# Fitting an antibody Fv to a TFIIS-type domain protein

The target was a TFIIS-type domain-containing protein from a Candidatus Aenigmatarchaeota archaeon, possibly one domain of a longer chain. Its site lay mostly on β-strands that mixed methionines with charged residues, joined by a few loop residues and helical lysines.

Target sequence: MTLEYITMREMENSKGEVKGRIRIMKTKEETSAMVDITCPECGYNEKRREEWREPFVTGLKMKQAFFLKCSKCAYSVKMLKLKKEAAKKAKAAKK

Starting Fv: VH: EVQLVESGGGLVQPGGSLRLSCAASGLTFGDGYHSWVRQAPGKGLEWVSVFGYKGFTNNADSVKGRFTISRDNSKNTLYLQMNSLRAEDTAVYYCARTDYDDGEYVWGQGTTVTVSS VL: DIQMTQSPSSLSASVGDRVTITCRASQSVYLFLNWYQQKPGKAPKLLIYAASILSSGVPSRFSGSGSGTDFTLTISSLQPEDFAIYYCQEDPSSGYGATFGPGTKVDIK

The predicted pose of the binder on its target:
Amino acid sequence: MTLEYITMREMENSKGEVKGRIRIMKTKEETSAMVDITCPECGYNEKRREEWREPFVTGLKMKQAFFLKCSKCAYSVKMLKLKKEAAKKAKAAKK
Amino acid sequence: EVQLVESGGGLVQPGGSLRLSCAASGLTFGDGYHSWVRQAPGKGLEWVSVFGYKGFTNNADSVKGRFTISRDNSKNTLYLQMNSLRAEDTAVYYCARTDYDDGEYVWGQGTTVTVSS
Amino acid sequence: DIQMTQSPSSLSASVGDRVTITCRASQSVYLFLNWYQQKPGKAPKLLIYAASILSSGVPSRFSGSGSGTDFTLTISSLQPEDFAIYYCQEDPSSGYGATFGPGTKVDIK
Repeated sequence: MTLEYITMREMENSKGEVKGRIRIMKTKEETSAMVDITCPECGYNEKRREEWREPFVTGLKMKQAFFLKCSKCAYSVKMLKLKKEAAKKAKAAKK
Repeated sequence: EVQLVESGGGLVQPGGSLRLSCAASGLTFGDGYHSWVRQAPGKGLEWVSVFGYKGFTNNADSVKGRFTISRDNSKNTLYLQMNSLRAEDTAVYYCARTDYDDGEYVWGQGTTVTVSS
Repeated sequence: DIQMTQSPSSLSASVGDRVTITCRASQSVYLFLNWYQQKPGKAPKLLIYAASILSSGVPSRFSGSGSGTDFTLTISSLQPEDFAIYYCQEDPSSGYGATFGPGTKVDIK
């Protein structure tokens, strides 16, 4: 088993509270990833498989992103695959 | 280069309070996870508290309700407020920074807290 | 907090030996498992993260394997500098905590 990608991300709800988390793990041998999500809006926790392609993985190279929806409520999120690029975008958005 | 330096340890009576500080140098306060880990004399490592890069916090069951982790980004400093201290809280307290995405791990040298009459 | 166990609690080995240490989590941590080495009076040093990825500067004689609840640290040919205490740790930011195993002491025979 050869690791291709792993991340853990904190997620804010609409009130600005950090109550959600997403863990994503992908091996080179698999065509799908394990996604462990705790929704920041409703708190629903689910472990599921997401195919390593659109609509879950979108964009190219430095702009690749994940798109995820909560299975229980209307929450959705798009976040850059490269954590340092996401941090740059978040910093730029604040000013 | 990231460096972490703990301070604020000392001798305190049971029921007392201390605030530990962890000063980060060589960086703008980062996007990693920060934690406090302690080690009692002759014992193993015990996690105490975690502070996520956006402000998620989680405390170990043994200190929940008594210890509070916080961060001041303007000072590049992580804090651990310890209240209602007990003899079993006696330990070396380490500050650590971890990030799975880039495998970056940094530990301080530790600060000693002794809870005794 | 989840429970973490390690086996054995201690072992004696000679330079050149293959050493195997196991770690078990009370619930699945997937690949979110770290291994640390600690020598007396020193802070812990990360060896392996994500169950199997060597930290920067860690010699290739160290390897990790496993997923879910059962994990193994292997030292393929023990060196004099490898006599230490080894700890496993579940992911510090997982939302379940950052629990360490009780440690495995590797002593010179």

All structures and outcomes were computed, not measured, with changes in binding reflecting how each variant's predicted interface scored. Numbering is sequential along each chain, and binder residues are labelled heavy or light.

At the start, heavy CDR-H2 gathered around target E10, while CDR-H3 offered aspartates to target K83 and K84. Light CDR-L1 covered target I6, M8, R23 and M25. Each round altered the best design so far, called the incumbent.

## The light-chain loops and CDR-H3

Round 1 combined light Y30R in CDR-L1 with light A50K in CDR-L2, and scored far below the starting design. Light Y30 had rested on target R23 and M25 and hydrogen-bonded to target K47, while light A50 had grazed target L3 and I6. The variant could not be placed reliably. Added positive charge may have suited this hydrophobic and basic patch poorly.

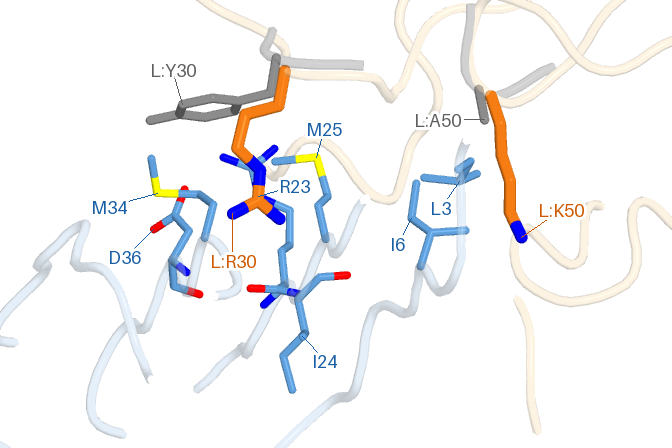
Light Y30R and A50K are overlaid on the earlier pose, with old side chains gray, new ones orange and target residues, including L3, R23 and M25, blue. Only one of the repeated predictions is pictured each time, with dashes for its possible hydrogen bonds; the description keeps to bonds found in a majority of the models.

In round 2, heavy D101G (CDR-H3), light L31D (CDR-L1) and light G95N (CDR-L3) together scored below the incumbent. Heavy D101 had hydrogen-bonded to target T7 and touched target K83, light L31 had covered target M1 and M25, and light G95 had only skimmed target R21. No dependable pose emerged. Removing a polar anchor or putting a charge beside methionines could each have been costly.

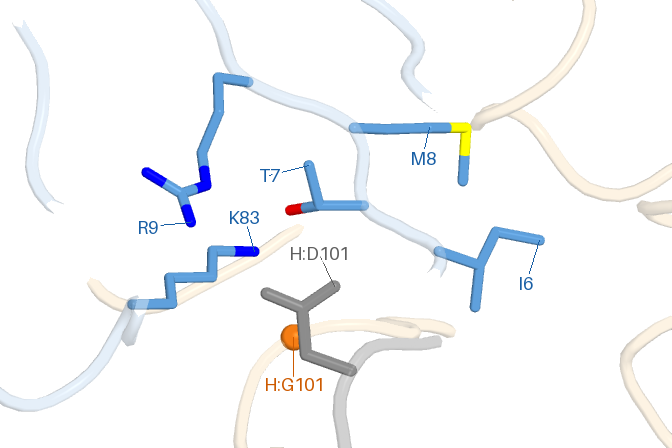
Heavy D101G is overlaid on the earlier pose near target T7 and K83.

Round 3 made one substitution in CDR-L3, light Y96W, which scored far above the starting design and became the incumbent. The tyrosine had scarcely reached target R23, and the tryptophan held no consistent target contact. However, light P92 gained packing on target M8 and a backbone hydrogen bond to target R23. The heavy D31 backbone also bonded to target K83, although heavy Y100 left target I6. The larger ring probably acted indirectly, by settling the surrounding loops.

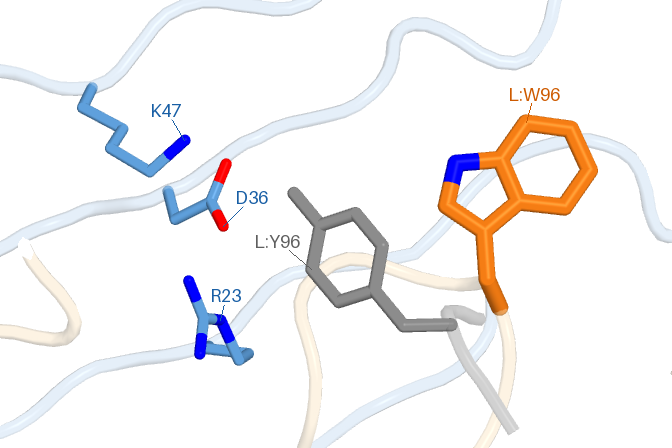
Light Y96W is shown with target R23, D36 and K47.

## CDR-H2 and target E10

Heavy Y53D, tried in round 4, scored far below the new incumbent. The tyrosine had lain against target R9, E10 and K83 and hydrogen-bonded to the backbone of target E10. Aspartate kept only the bond from its own backbone to that glutamate, and heavy D31 lost its bond to target K83. In this setting, apparently nothing compensated for the missing ring.

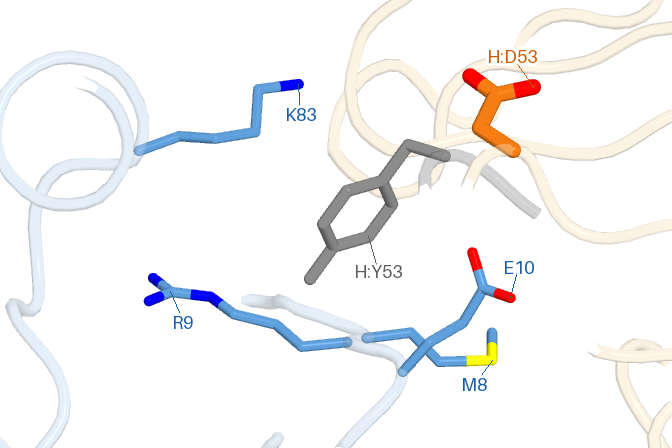
Heavy Y53D is shown beside target R9, E10 and K83.

Round 5 paired heavy Y53R with light E90Y in CDR-L3, and the pair scored below the incumbent. Arginine likewise retained only its backbone bond to target E10, while light position 90 traded a faint contact with target R23 for one with target K47. The pose shifted, and heavy D31 and G55 lost their backbone bonds to the target. A positive side chain thus found no salt bridge with the nearby glutamate.

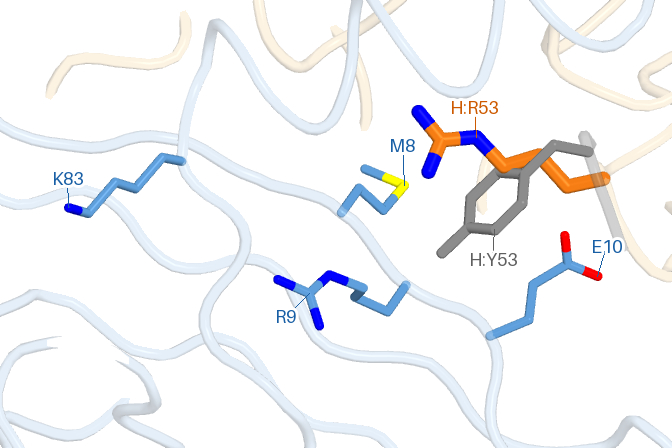
Heavy Y53R is shown beside target R9, E10 and K83.

With heavy K54L alone, round 6 scored far below the incumbent. Leucine reproduced the lysine's backbone bond to target E10 and its packing against target E10 and V18, so local contacts did not explain the drop. The losses lay elsewhere: heavy D31 and light P92 gave up the contacts gained in round 3.

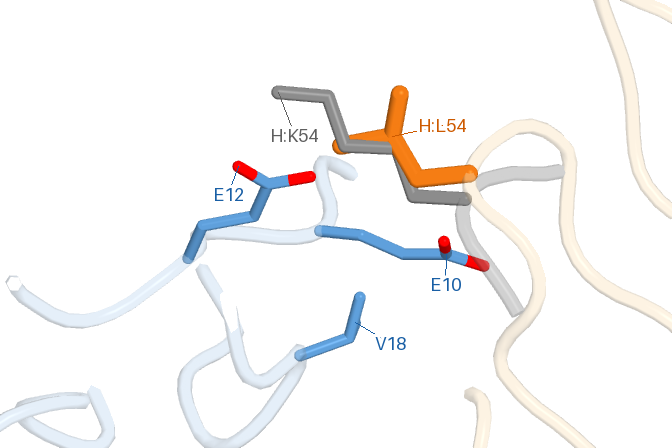
Heavy K54L is shown with target E10, E12 and V18.

## CDR-L1 and the methionine-rich strands

Round 7 introduced heavy Y100F (CDR-H3), light L31S (CDR-L1) and light S94E (CDR-L3), and scored far below the incumbent. Heavy F100 still met target M8, and light S31 still met target M25. Light E94 lost the serine's glancing contacts with target R21, R23, D36 and K47, and light Y30 moved from target M25 and E30 to target K47. Thinner cover over the methionine may have mattered, but no substitution was isolated.

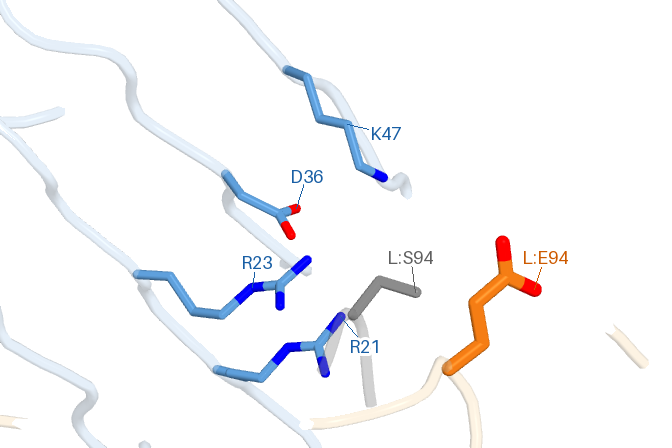
Light S94E is shown with target R21, R23, D36 and K47.

Light L31R, F32T and G95D followed in round 8 and scored below the incumbent. Light F32 had spanned target I6, R23, M25 and M34, whereas the small threonine reached only target R23. Light R31 left target M25 for target M1 and T27, light D95 stayed marginal, and heavy F56 lost its backbone bond to target E10. Reduced hydrophobic packing was a plausible cause.

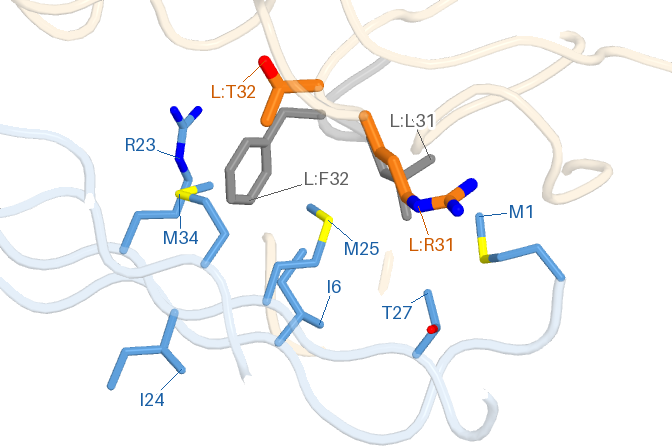
Light F32T and L31R are shown against target M1, R23, M25 and T27.

Round 9 combined heavy K54L and F56G in CDR-H2 with light F32W, and scored above the incumbent, so all three were carried forward. Light W32 left target I6 but spread across target R23, I24, M25, M34 and D36. Heavy L54 matched the lysine's contacts, and heavy G56 kept a backbone bond to target E10 without the ring's packing. Light W96 now reached that glutamate, while heavy Y33 and G55 lost hydrogen bonds to it. Since heavy K54L had fared poorly alone, its partners presumably offset or removed its cost.

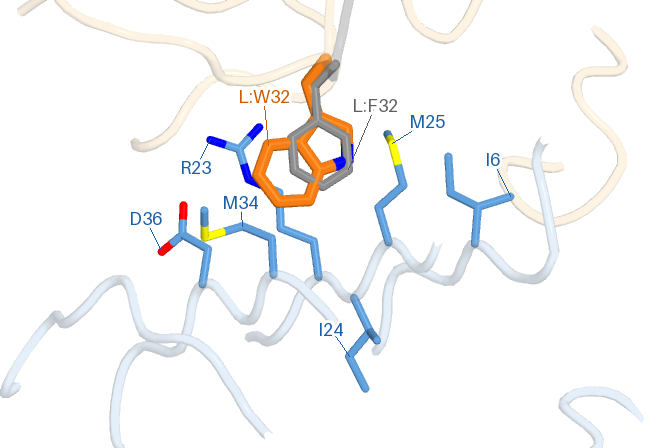
Light F32W is shown over target R23, I24, M25, M34 and D36.

## Around target M8, E10 and K83

Heavy Y53D returned in round 10 and scored about level with the incumbent. The aspartate lost the tyrosine's packing on target R9, but this time kept the hydrogen bonding to target E10 and formed a salt bridge with target K83. That attraction, absent in round 4, may have balanced the missing ring and the repulsion from the nearby glutamate. The substitution was not kept.

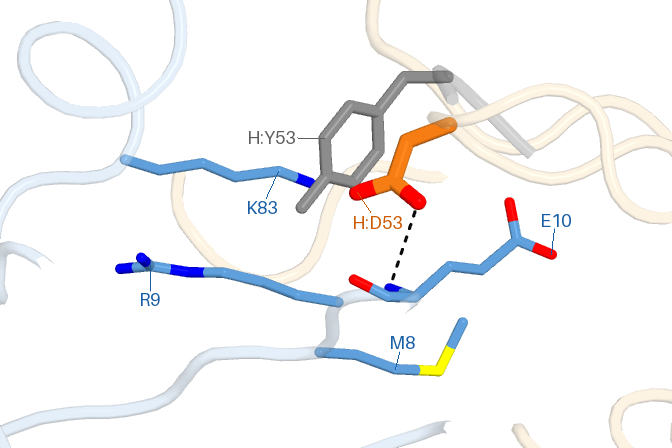
Heavy Y53D is shown with target M8, R9, E10 and K83.

Round 11 tried heavy Y100S in CDR-H3, which scored much the same as the incumbent and was set aside. In place of the ring's packing on target M8, serine made backbone hydrogen bonds to target T7 and M8 and another hydrogen bond to target K83. Polar contacts seemed a fair exchange for aromatic packing here.

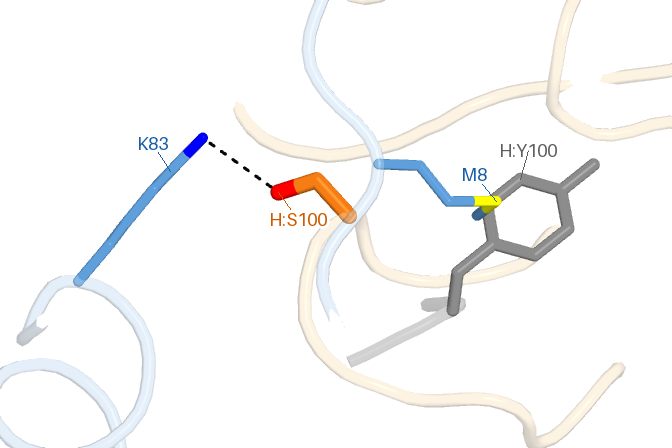
Heavy Y100S is shown near target M8 and K83, with the old binder overlaid on the new pose.

In round 12, heavy Y33W in CDR-H1 came with the reversions light W32F and W96Y, and the variant scored below the incumbent. Heavy W33 added packing on target R9 but lacked the tyrosine's bond to the target M8 backbone. Light F32 regained target I6 while losing target I24, M34 and D36, and light Y96 kept target R21 while losing target M8 and E10. Given round 3, shrinking light position 96 probably contributed.

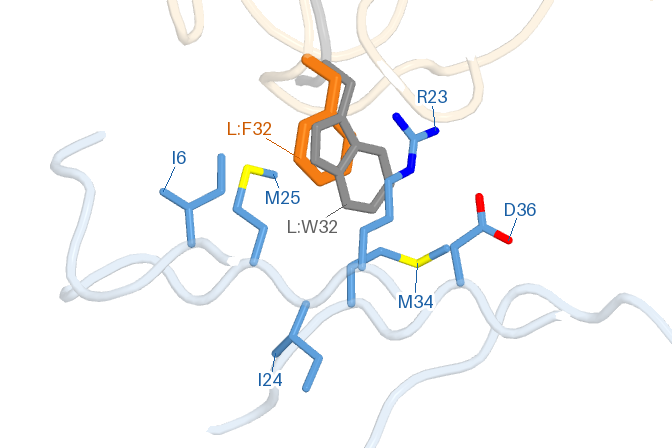
Light W32F is shown over target I6, R23, M25 and M34.

Heavy L54H in CDR-H2, the sole substitution of round 13, scored far below the incumbent. Histidine added a hydrogen bond to target E10, but its packing moved from target E10 and V18 to target E12. Heavy Y33 and Y53 both lost bonds to the target backbone, and heavy Y53 also left target R9. The new polar contact apparently came at its neighbours' expense.

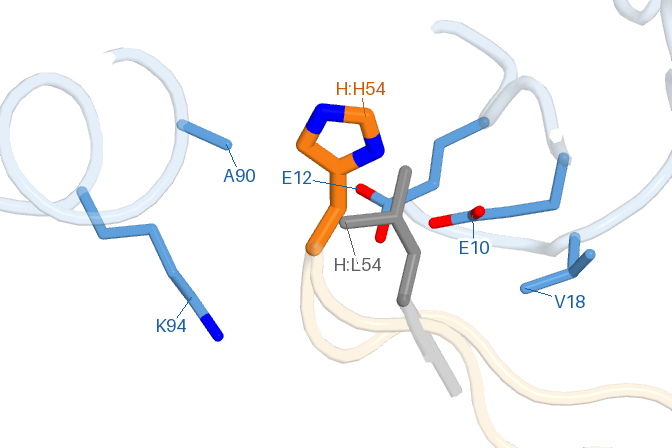
Heavy L54H is shown with target E10, E12 and V18.

Round 14 joined heavy Y33W to heavy Y53D, and this pair scored above the incumbent and replaced it. Heavy W33 lay along target M8, R9 and E10 and, unlike in round 12, preserved the bond to the target M8 backbone. Heavy D53 packed against target R9 and formed a salt bridge with target K83, despite sitting near the like charge of target E10. Heavy G55 recovered its backbone bond to that glutamate. Because the aspartate alone had been neutral in round 10, the gain appeared to need the tryptophan, perhaps in cooperation with it.

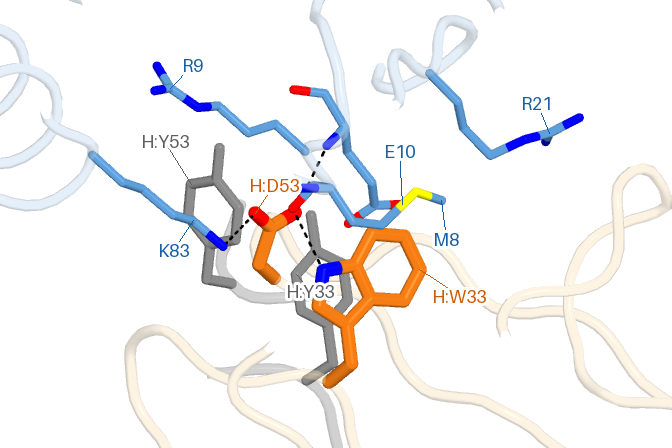
Heavy Y53D and Y33W are shown with target M8, R9, E10 and K83.

## The light-chain contacts and the CDR-H2 loop

Round 15 combined heavy G56F with light Y30D in CDR-L1, and scored far below the incumbent. Heavy F56 lost the glycine's backbone bond to target E10 and made only faint contacts. Light Y30 had covered target M25 and M34 and bonded to target E30; aspartate instead formed a salt bridge with target K47, close to the negative target D36. Heavy W33 and light L31 also lost packing. The new charge pair was seemingly too little compensation.

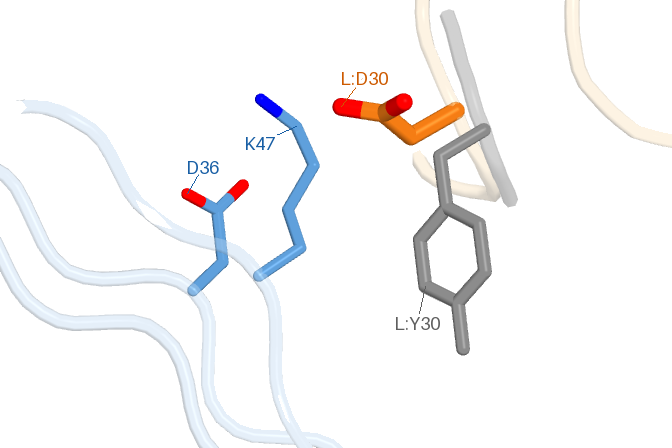
Light Y30D is shown near target D36 and K47, with the old binder overlaid on the new pose.

Light P92F in CDR-L3 left the score essentially unchanged in round 16 and was not retained. Phenylalanine still touched target M8, while its backbone bond moved from target R23 to target R21. Light D91 and S93 gained hydrogen bonds to target R23 as light E90 lost its salt bridge there, suggesting an even trade.

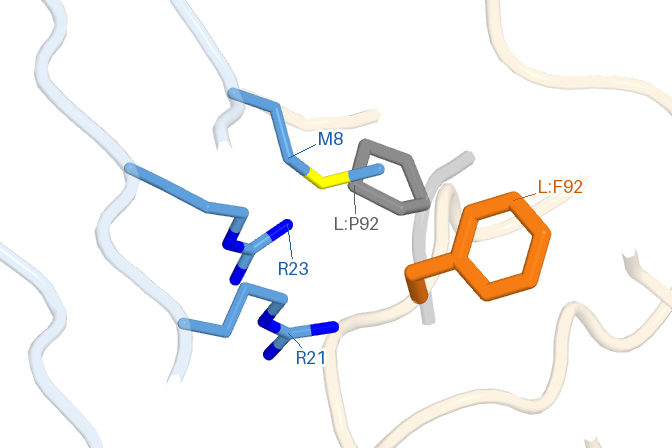
Light P92F is shown with target M8, R21 and R23.

In round 17, light I53T in CDR-L2 scored on a par with the incumbent, which stayed in place. Isoleucine had rested on target M1 and L3, whereas threonine only brushed the latter. Neighbours appeared to compensate, as light Y49 and A50 met target L3 and light S52 bonded to the target M1 backbone.

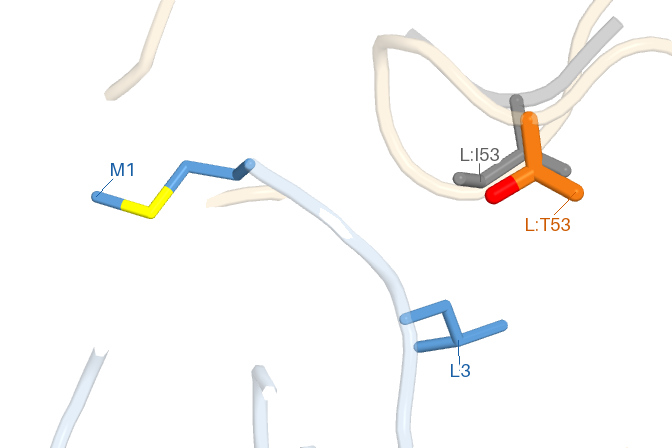
Light I53T is shown beside target M1 and L3.

Round 18 paired heavy L54D with light P92I and scored far below the incumbent. Heavy L54 had lain against target E10 and V18, and light P92 had engaged target M8 and R23. The variant's pose was too uncertain to interpret. Since light position 92 had tolerated phenylalanine, an aspartate beside target E10 was the likelier cause, though it was not tested alone.

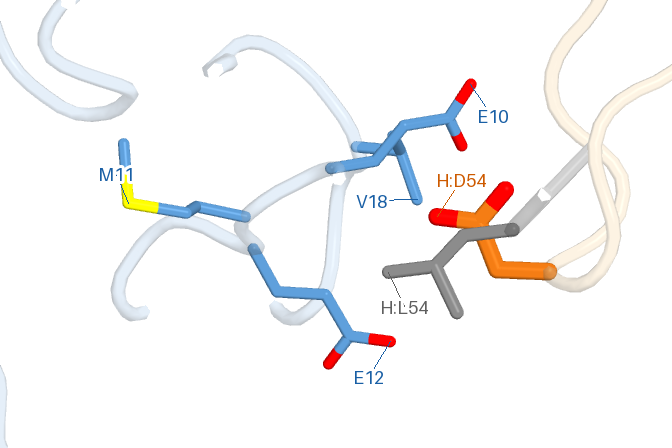
Heavy L54D is overlaid on the earlier pose near target E10, E12 and V18.

## The interface as a whole

The best design came from round 14 and scored far above the start, with a confidently predicted interface. It carried heavy Y33W, Y53D, K54L and F56G, with light F32W and Y96W.

Final Fv: VH: EVQLVESGGGLVQPGGSLRLSCAASGLTFGDGWHSWVRQAPGKGLEWVSVFGDLGGTNNADSVKGRFTISRDNSKNTLYLQMNSLRAEDTAVYYCARTDYDDGEYVWGQGTTVTVSS VL: DIQMTQSPSSLSASVGDRVTITCRASQSVYLWLNWYQQKPGKAPKLLIYAASILSSGVPSRFSGSGSGTDFTLTISSLQPEDFAIYYCQEDPSSGWGATFGPGTKVDIK

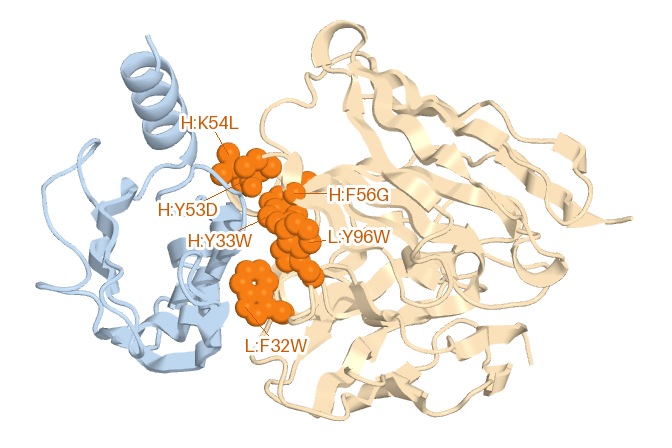
The final complex shows the target in pale blue and the binder in pale orange, with side chains that differ from the start as orange spheres.

The predictions favored a binder that held target E10 with backbone hydrogen bonds from heavy positions 53 to 56. The preferred side chains worked as a set: tryptophan at heavy 33 along target M8 to E10, aspartate at heavy 53 facing target K83, leucine at heavy 54 against target V18, and glycine at heavy 56. Context mattered, since that aspartate and that leucine each scored poorly when added alone to an earlier design. Heavy D101 remained as a polar partner for target T7.

On the light chain, the predictions favored large aromatic or hydrophobic residues at positions 30 to 32 over target M25, and tryptophan at 96, the clearest single gain. Heavy 100, light 53 and light 92 each tolerated a substitution when other contacts formed instead. The predictions argued against histidine at heavy 54 and, less certainly because they came in combinations, against aspartate there and small polar or charged residues at light 30 to 32.